User: Which surface of the target does this antibody Fv cover? The target is an SH3 domain-containing protein from Alcaligenes, possibly just one domain of it.

Target: MDYLVTAPHRSEYPAPLILEKGDLLVVGDRYQGPEKWDNWIYCSTSTHAGGWVPEQIIEHLPETHTGRAMEDYSAMEMNVDKGDLVQGDRLLNGWCWCLRAQDGAQGWVPISHLSPLPSTP

Starting design: VH: QVQLVQSGAEVKKPGASVKVSCKASGYNFIRNAMNWMRQAPGQGLEWMGWIKILFLVITYADKFQGRVTFTLDTSISTAYMELSRLRSDDTAVYYCARLYLSNPGFDSYWGQGTLVTVSS VL: DVVMTQSPLSLPVTLGQPASISCRSSQSLLNKFGISRLHWYLQKPGQSPQLLIYLVSYRYSGVPDRFSGSGSGTDFTLKISRVEAEDVGVYYCMQDSRKGITFGQGTKLEIK

In silico complex, binder last:
């Protein structure tokens, strides 16, 4: 689905969490905030500072606070400006994984900063 | 403050083993990996491997497979590297390091280094 | 088994002049999200290595903006726009993956 960016967004994560399927996770707390982002779980690995991970891709392991990534994942947030055009690929928990074809940038953008555009056939 | 304090310099004969300790403080030892590197005199850095402590997952670099062993004493936040069947080209400074992609950026904390000299 | 190859291995530079260091990997470091896990370190004389640049182009906190990184996939470059005396040392590129870490051979930067 194509979107128009209606407000700017800037990544606060200079080193986003990057996972491959099967990576072992330290599973932290669920997001606590006024937004409806409460299905994001703060996870880290032994070699990477944490980032927010969609609950849907976490396989919880028997030991407390441990898990496994069920798919490849990046916590990268896309830097966008009002008026940018992006293609949404995946919507999870109030965020959309987007592609900006102009420069090939990819990353998560809050759905609140996006307005759907009619698809051309 | 993050500190990695290594054991002192060692002189060994060929065929012997050496065990270098690395005591960690100032961060969550269990939830991190410990890396081991070495640097021969006038040479570049070589990664020897890591241990992911919480999960007890060890990876040895191919060059050292079969000669290196990583162990832990978690009660004193200490990691150990043992290199066996030493030869003269094992003479190097050995480092432990916490290499952790963090926010903001990448935490790169190294021990002070341990000189191991292998000579007849 | 990723091999990292640096060029040049020795780099004498006049103070105030630019410097450029190349790093090539034996296989693409680019993942499906368009990210290459390639980092640059400086080892100053008598010191442990210090991080300069992570994920190709991000400067580590406190690193001067005269340092910049670029590249993608297999070819990467570290640039210093104006070399200062404090920049002397050995520069390493490094890749990390779930299988481990590989360093380049190092590039010794000297003031001539």
């Amino acid at each position: 689905m194509d979107y128009l960016v209606t407000a700017p967004h800037r990544s606060e994560y200079p080193a986003p969490l990057i996972l491959e399927k099967g990576d072992l996770l330290v599973v932290g707390d669920r997001y606590q905030g006024p937004e409806k982002w409460d299905n994001w779980i703060y996870c880290s690995t032994s070699t990477h500072a944490g980032g927010w991970v969609p609950e849907q891709i976490i396989e919880h392991l028997p030991e407390t606070h441990t898990g496994r990534a069920m798919e490849d994942y990046s916590a990268m947030e896309m830097n966008v400006d009002k008026g940018d055009l992006v293609q949404g690929d995946r919507l999870l928990n109030g965020w959309c994984w987007c592609l900006r074809a102009q420069d090939g940038a990819q990353g998560w953008v809050p759905i609140s900063h996006l307005s759907p555009l009619p698809s051309t056939p | 403050q993050v500190q990695l304090v290594q054991s002192g310099a060692e002189v060994k004969k060929p065929g012997a083993s050496v065990k270098v300790s690395c005591k960690a403080s100032g961060y969550n030892f269990i939830r991190n990996a410990m890396n081991w590197m070495r640097q021969a005199p006038g040479q570049g850095l070589e990664w020897m491997g890591w241990i992911k402590i919480l999960f007890l997952v060890i990876t040895y670099a191919d060059k050292f497979q079969g000669r290196v062993t990583f162990t832990l004493d978690t009660s004193i936040s200490t990691a150990y590297m043992e290199l066996s069947r030493l030869r003269s080209d094992d003479t190097a400074v050995y480092y432990c390091a916490r290499l952790y992609l963090s926010n903001p950026g990448f935490d790169s904390y190294w021990g002070q280094g341990t000189l191991v000299t292998v000579s007849s | 088994d990723v091999v990292m190859t640096q060029s040049p291995l020795s780099l004498p530079v006049t103070l105030g002049q630019p410097a450029s260091i190349s790093c090539r990997s034996s296989q693409s470091l680019l993942n499906k999200f368009g990210i290459s896990r390639l980092h640059w370190y400086l080892q100053k004389p008598g010191q442990s290595p210090q991080l300069l640049i992570y994920l190709v182009s991000y400067r580590y906190s406190g690193v001067p903006d005269r340092f910049s990184g670029s590249g993608s996939g297999t070819d990467f470059t570290l640039k210093i726009s104006r070399v200062e005396a404090e920049d002397v040392g050995v520069y390493y590129c490094m890749q990390d993956s779930r299988k481990g870490i590989t360093f380049g051979q190092g590039t010794k930067l000297e003031i001539k």

Advisor: It covers mostly loops. The heavy chain (HC) lies along target Ser46 to Ala49 and reaches strand residues Leu24 to Val26. The light chain (LC) meets target Asp72 to Ser74, Trp97, Glu20 and Asp23, and both chains approach the loop around target Pro14. Numbering is sequential along each chain, without an antibody scheme. All structures and binding effects here are predictions, and none is measured.

User: Does HC Y100L represent an improvement in binding?

Advisor: No, a predicted regression. In CDR-H3, HC Tyr100 lies against target Ser46 through Ala49 and hydrogen bonds to the His48 backbone. Leucine has neither the broad ring nor the hydroxyl, which may explain the loss, though the variant cannot be placed reliably. The start remains the working design.

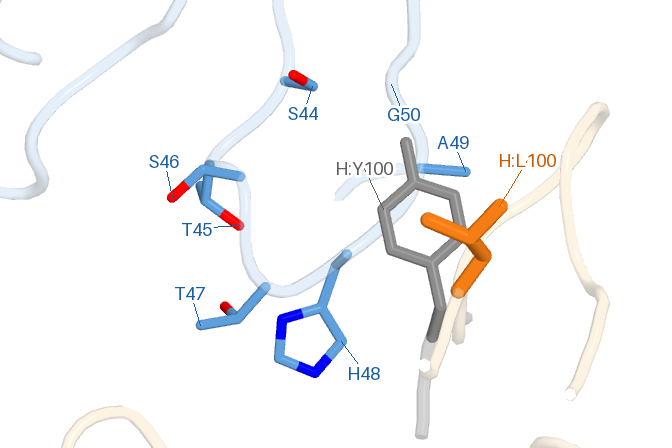
HC Y100L beside target Ser46 to Ala49, with the old side chain gray, the new one orange and target residues blue. These views use one predicted model apiece and draw its polar contacts as dashes; some don't hold up in repeat predictions, and the text doesn't count them.

User: Can you tell me whether LC F33N improves or worsens binding?

Advisor: It is predicted to worsen it. LC Phe33, in CDR-L1, rests against target Asp72, Tyr73, Ser74 and Trp97. The asparagine's position is uncertain, but a small polar amide probably cannot cover that patch as a phenyl ring does.

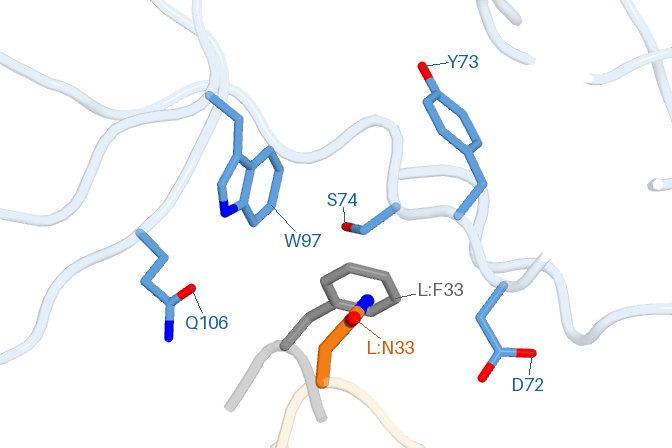
LC F33N with target Asp72, Tyr73, Ser74 and Trp97.

User: Is HC Y100E a stronger or weaker binder than the working design?

Advisor: Weaker, by prediction. No dependable structure shows what replaces the tyrosine's contacts with target Ser46 to Ala49. Since nonpolar leucine and charged glutamate both fall short, losing the tyrosine is the likely common cause.

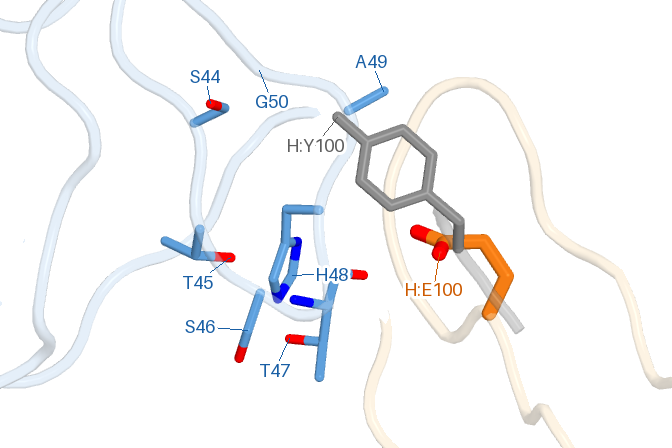
HC Y100E alongside target Ser44 to Gly50.

User: Could HC F55I boost binding?

Advisor: No, it is expected to reduce it. HC Phe55, in CDR-H2, sits on target strand residues Leu24, Leu25 and Thr66. Isoleucine's contacts are unresolved. It keeps the hydrophobic character, but it is shorter and branches near the backbone, so it may not reach across this surface.

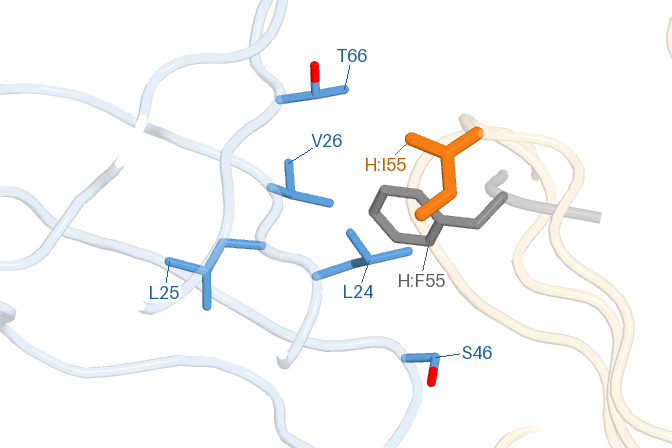
HC F55I near target Leu24, Leu25, Val26 and Thr66.

User: Is LC K32Y an improvement?

Advisor: No, it is computed to be a step back. LC Lys32, in CDR-L1, lies against target Asp72. Tyrosine removes a positive charge beside that acid and adds a bulky ring. Either could hurt, and the variant's geometry is too uncertain to say which.

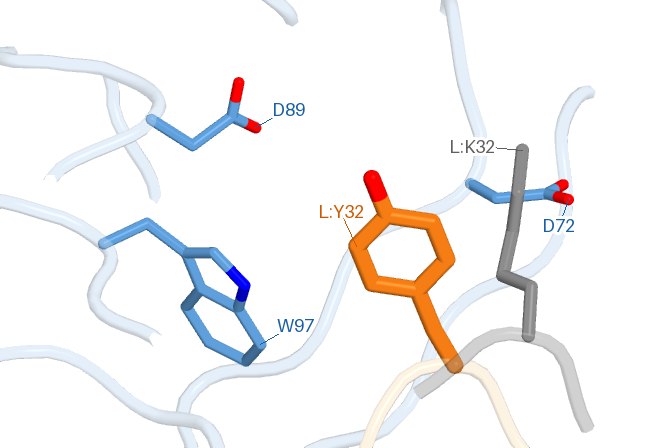
LC K32Y laid onto the earlier design's pose, with target Asp72, Asp89 and Trp97.

User: Does HC F55L improve or worsen binding?

Advisor: It worsens predicted binding, so the working design is still the start. The ring's contacts with target Leu24, Leu25 and Thr66 have no clearly modelled replacement. With both leucine and isoleucine falling behind, this patch seems to need phenylalanine's size or flat face as well as its hydrophobicity.

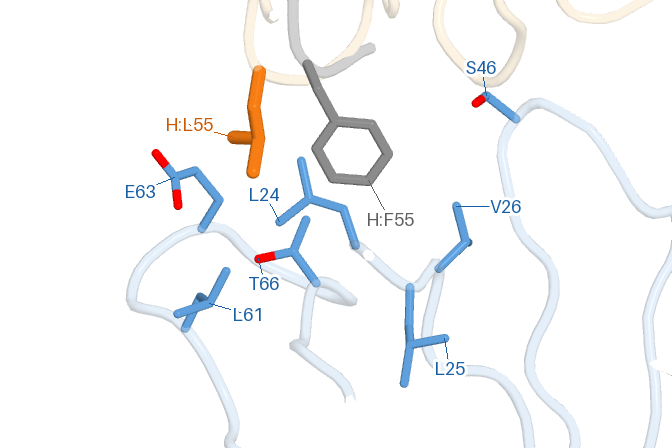
HC F55L with target Leu24 to Val26, Leu61 and Thr66.

User: Is HC L101Y stronger or weaker than the working design?

Advisor: Far stronger in the predictions, and it becomes the working design. HC Leu101, in CDR-H3, touches target His48 and forms backbone hydrogen bonds with Thr47 and Ala49. Tyrosine keeps these and also reaches target Ala15, although a hydrogen bond to His48 drops out.

Elsewhere, HC Asn103 gains hydrogen bonds to target Tyr42 and the Gly50 backbone, and LC Ile35 meets target Pro16. HC Tyr100 gives up its contact with target Ser46 and its bond to the His48 backbone. The larger ring plausibly helps by bridging two target loops while the backbone pairing holds.

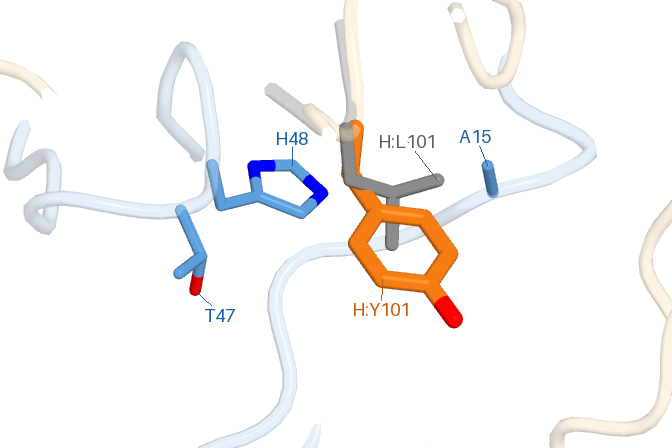
HC L101Y with target Ala15, Thr47 and His48.

User: Could HC P104K strengthen binding?

Advisor: Yes, it is predicted to, and the mutation is carried forward. HC Pro104, in CDR-H3, only grazes target Glu12 to Ala15, and lysine merely brushes Pro14. HC Asn103 loses its bonds to target Tyr42 and Gly50, and the LC Lys32 backbone loses a bond to target Gln106. These contacts do not explain the gain. A freer backbone or a positive charge near target Glu12 might contribute.

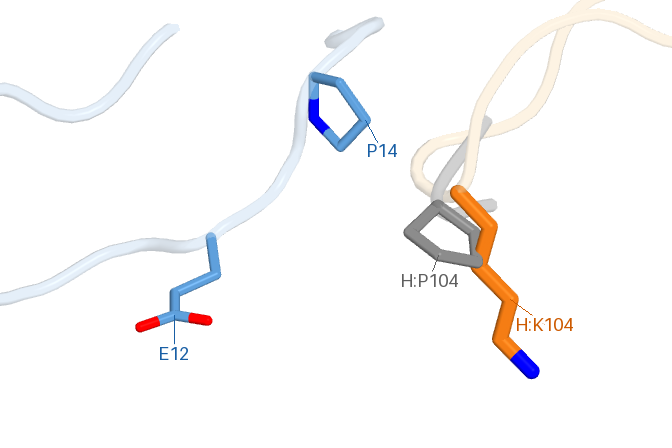
HC P104K near target Glu12 and Pro14.

User: Does HC A33T represent an improvement?

Advisor: No, modelled binding is neither better nor worse, so alanine stays. HC Ala33, in CDR-H1, pairs backbone to backbone with target Ser46. Threonine preserves this and adds hydrogen bonding to the same serine. The new bonds may only repay the cost of taking polar groups out of water.

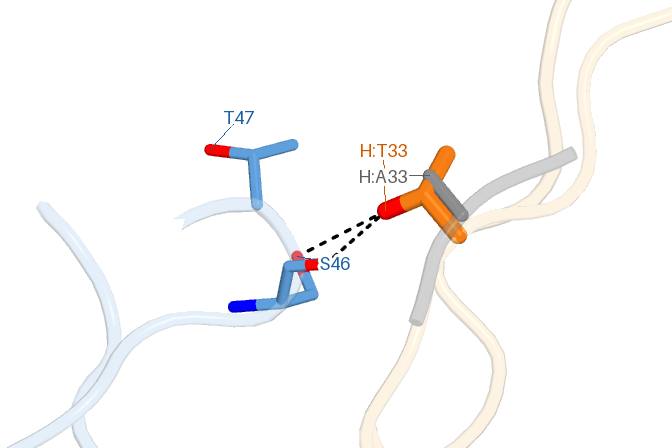
HC A33T beside target Ser46 and Thr47.

User: Can you tell me whether HC S102D helps or hurts?

Advisor: Neither; the prediction looks neutral, and the mutation is not kept. Serine and aspartate at this CDR-H3 position both just skim target Ala15, His48 and Ala49, while LC Ile35 trades target Met76 for Pro16. Both side chains are probably too short to engage much here.

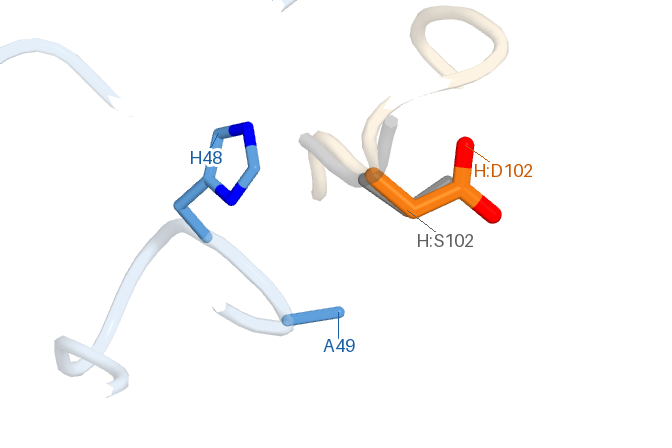
HC S102D near target His48 and Ala49.

User: Is the LC F33L design a stronger or weaker binder?

Advisor: Weaker, as computed, so phenylalanine stays. In the working design its ring spans target Ile18, Asp72, Tyr73, Ser74 and Trp97. Leucine holds Ser74 and Trp97 and picks up Met76 but lets go of the rest, and LC Lys32 loses contact with target Asp72. Together with the asparagine result, this suggests that the ring's breadth matters.

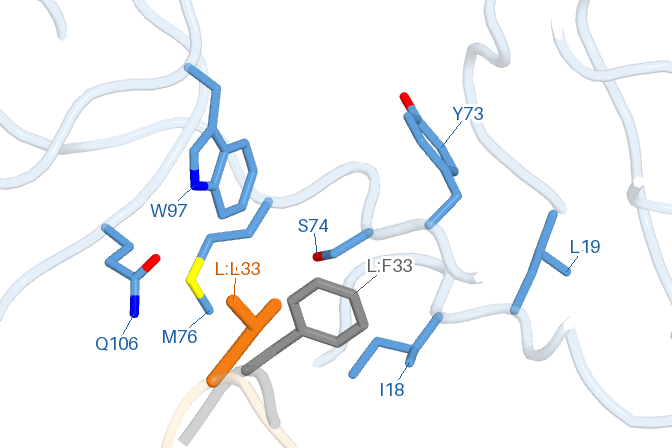
LC F33L among target Ile18, Tyr73, Ser74, Met76 and Trp97.

User: Could HC S102M boost affinity?

Advisor: Yes, a boost is predicted, and it joins the working design. Where serine hardly reaches the target, methionine settles against Ala49. HC Asn103 also regains its bond to the target Gly50 backbone, and HC Lys104 now leans on target Tyr13. A longer, flexible, nonpolar side chain seems to fill space that serine and aspartate leave open.

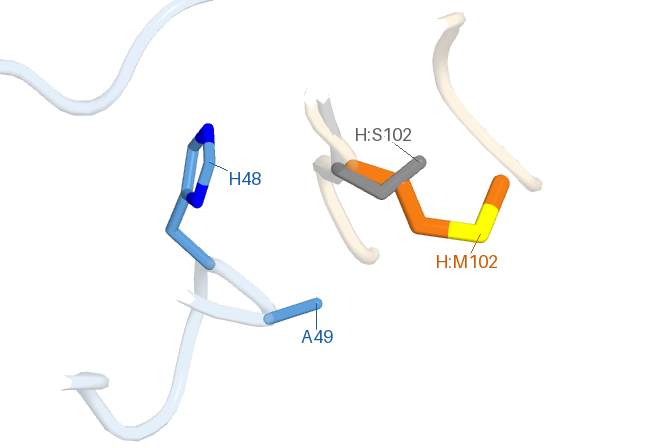
HC S102M beside target His48 and Ala49.

User: Does LC R98N improve on the working design?

Advisor: No, predicted binding is about level, and arginine is retained. LC Arg98, in CDR-L3, forms salt bridges with target Glu20 and Asp23. Asparagine loses them but still touches Glu20 and hydrogen bonds to it. A positive charge appears dispensable here, perhaps because water competes for these acids.

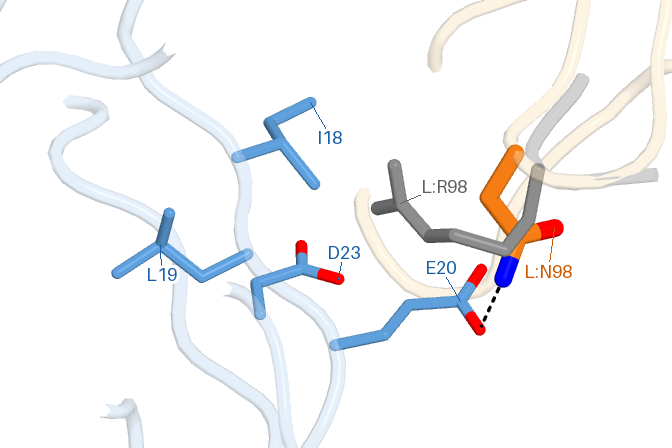
LC R98N with target Glu20 and Asp23.

User: Does LC R98K improve or worsen binding?

Advisor: Neither; it is modelled as neutral, so the working design stands. Lysine keeps arginine's contact with target Glu20 and its salt bridge to Asp23, but not the bridge to Glu20. As with asparagine, a different polar arrangement seems to serve about equally well.

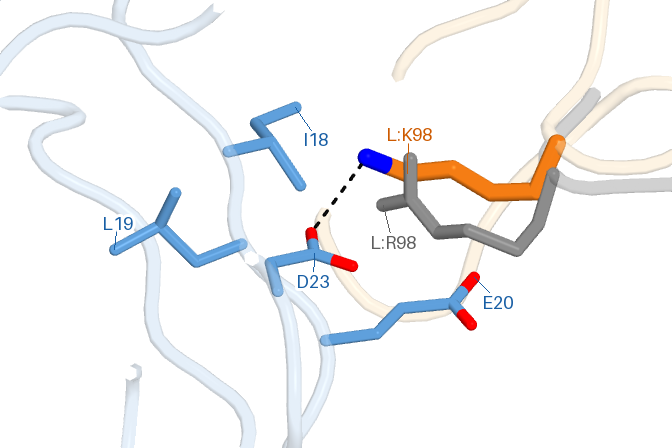
LC R98K with target Glu20 and Asp23.

User: Which design comes out best overall?

Advisor: The one carrying HC L101Y+S102M+P104K, all in CDR-H3. It is predicted to bind far better than the start, and its interface is modelled with confidence.

Final design: VH: QVQLVQSGAEVKKPGASVKVSCKASGYNFIRNAMNWMRQAPGQGLEWMGWIKILFLVITYADKFQGRVTFTLDTSISTAYMELSRLRSDDTAVYYCARLYYMNKGFDSYWGQGTLVTVSS VL: DVVMTQSPLSLPVTLGQPASISCRSSQSLLNKFGISRLHWYLQKPGQSPQLLIYLVSYRYSGVPDRFSGSGSGTDFTLKISRVEAEDVGVYYCMQDSRKGITFGQGTKLEIK

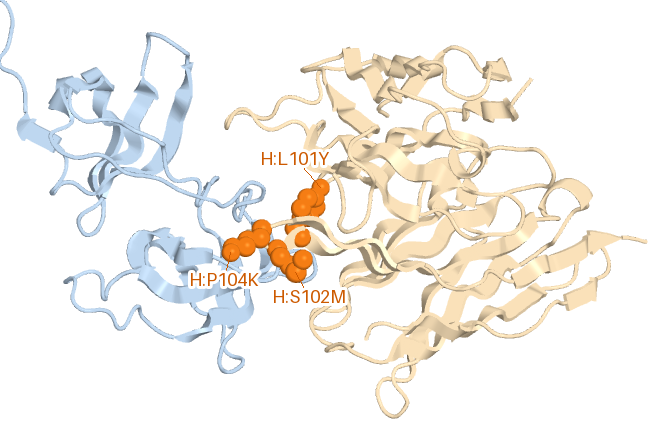
The whole final complex, with the target pale blue, the binder pale orange and the side chains of HC L101Y+S102M+P104K as orange spheres.

User: What does this target want from a binder?

Advisor: The predictions favor aromatic side chains arranged around backbone pairing, which joins HC Ala33 to target Ser46 and HC Tyr101 to target Thr47 and Ala49. HC Tyr100 and Tyr101 cover that loop, HC Phe55 covers the strands at target Leu24 to Val26 and Thr66, and LC Phe33 covers the patch around target Tyr73 and Trp97.

They also favor a long nonpolar side chain, methionine, at HC 102, lysine over proline at HC 104 for less clear reasons, and lysine at LC 32 beside target Asp72. LC 98 accepts arginine, lysine or asparagine, and extra hydrogen bonding at HC 33 brings no evident benefit.

The changes to avoid are tyrosine at LC 32 and trading away the rings at HC 100, HC 55 or LC 33, where even hydrophobic leucine lowers predicted binding.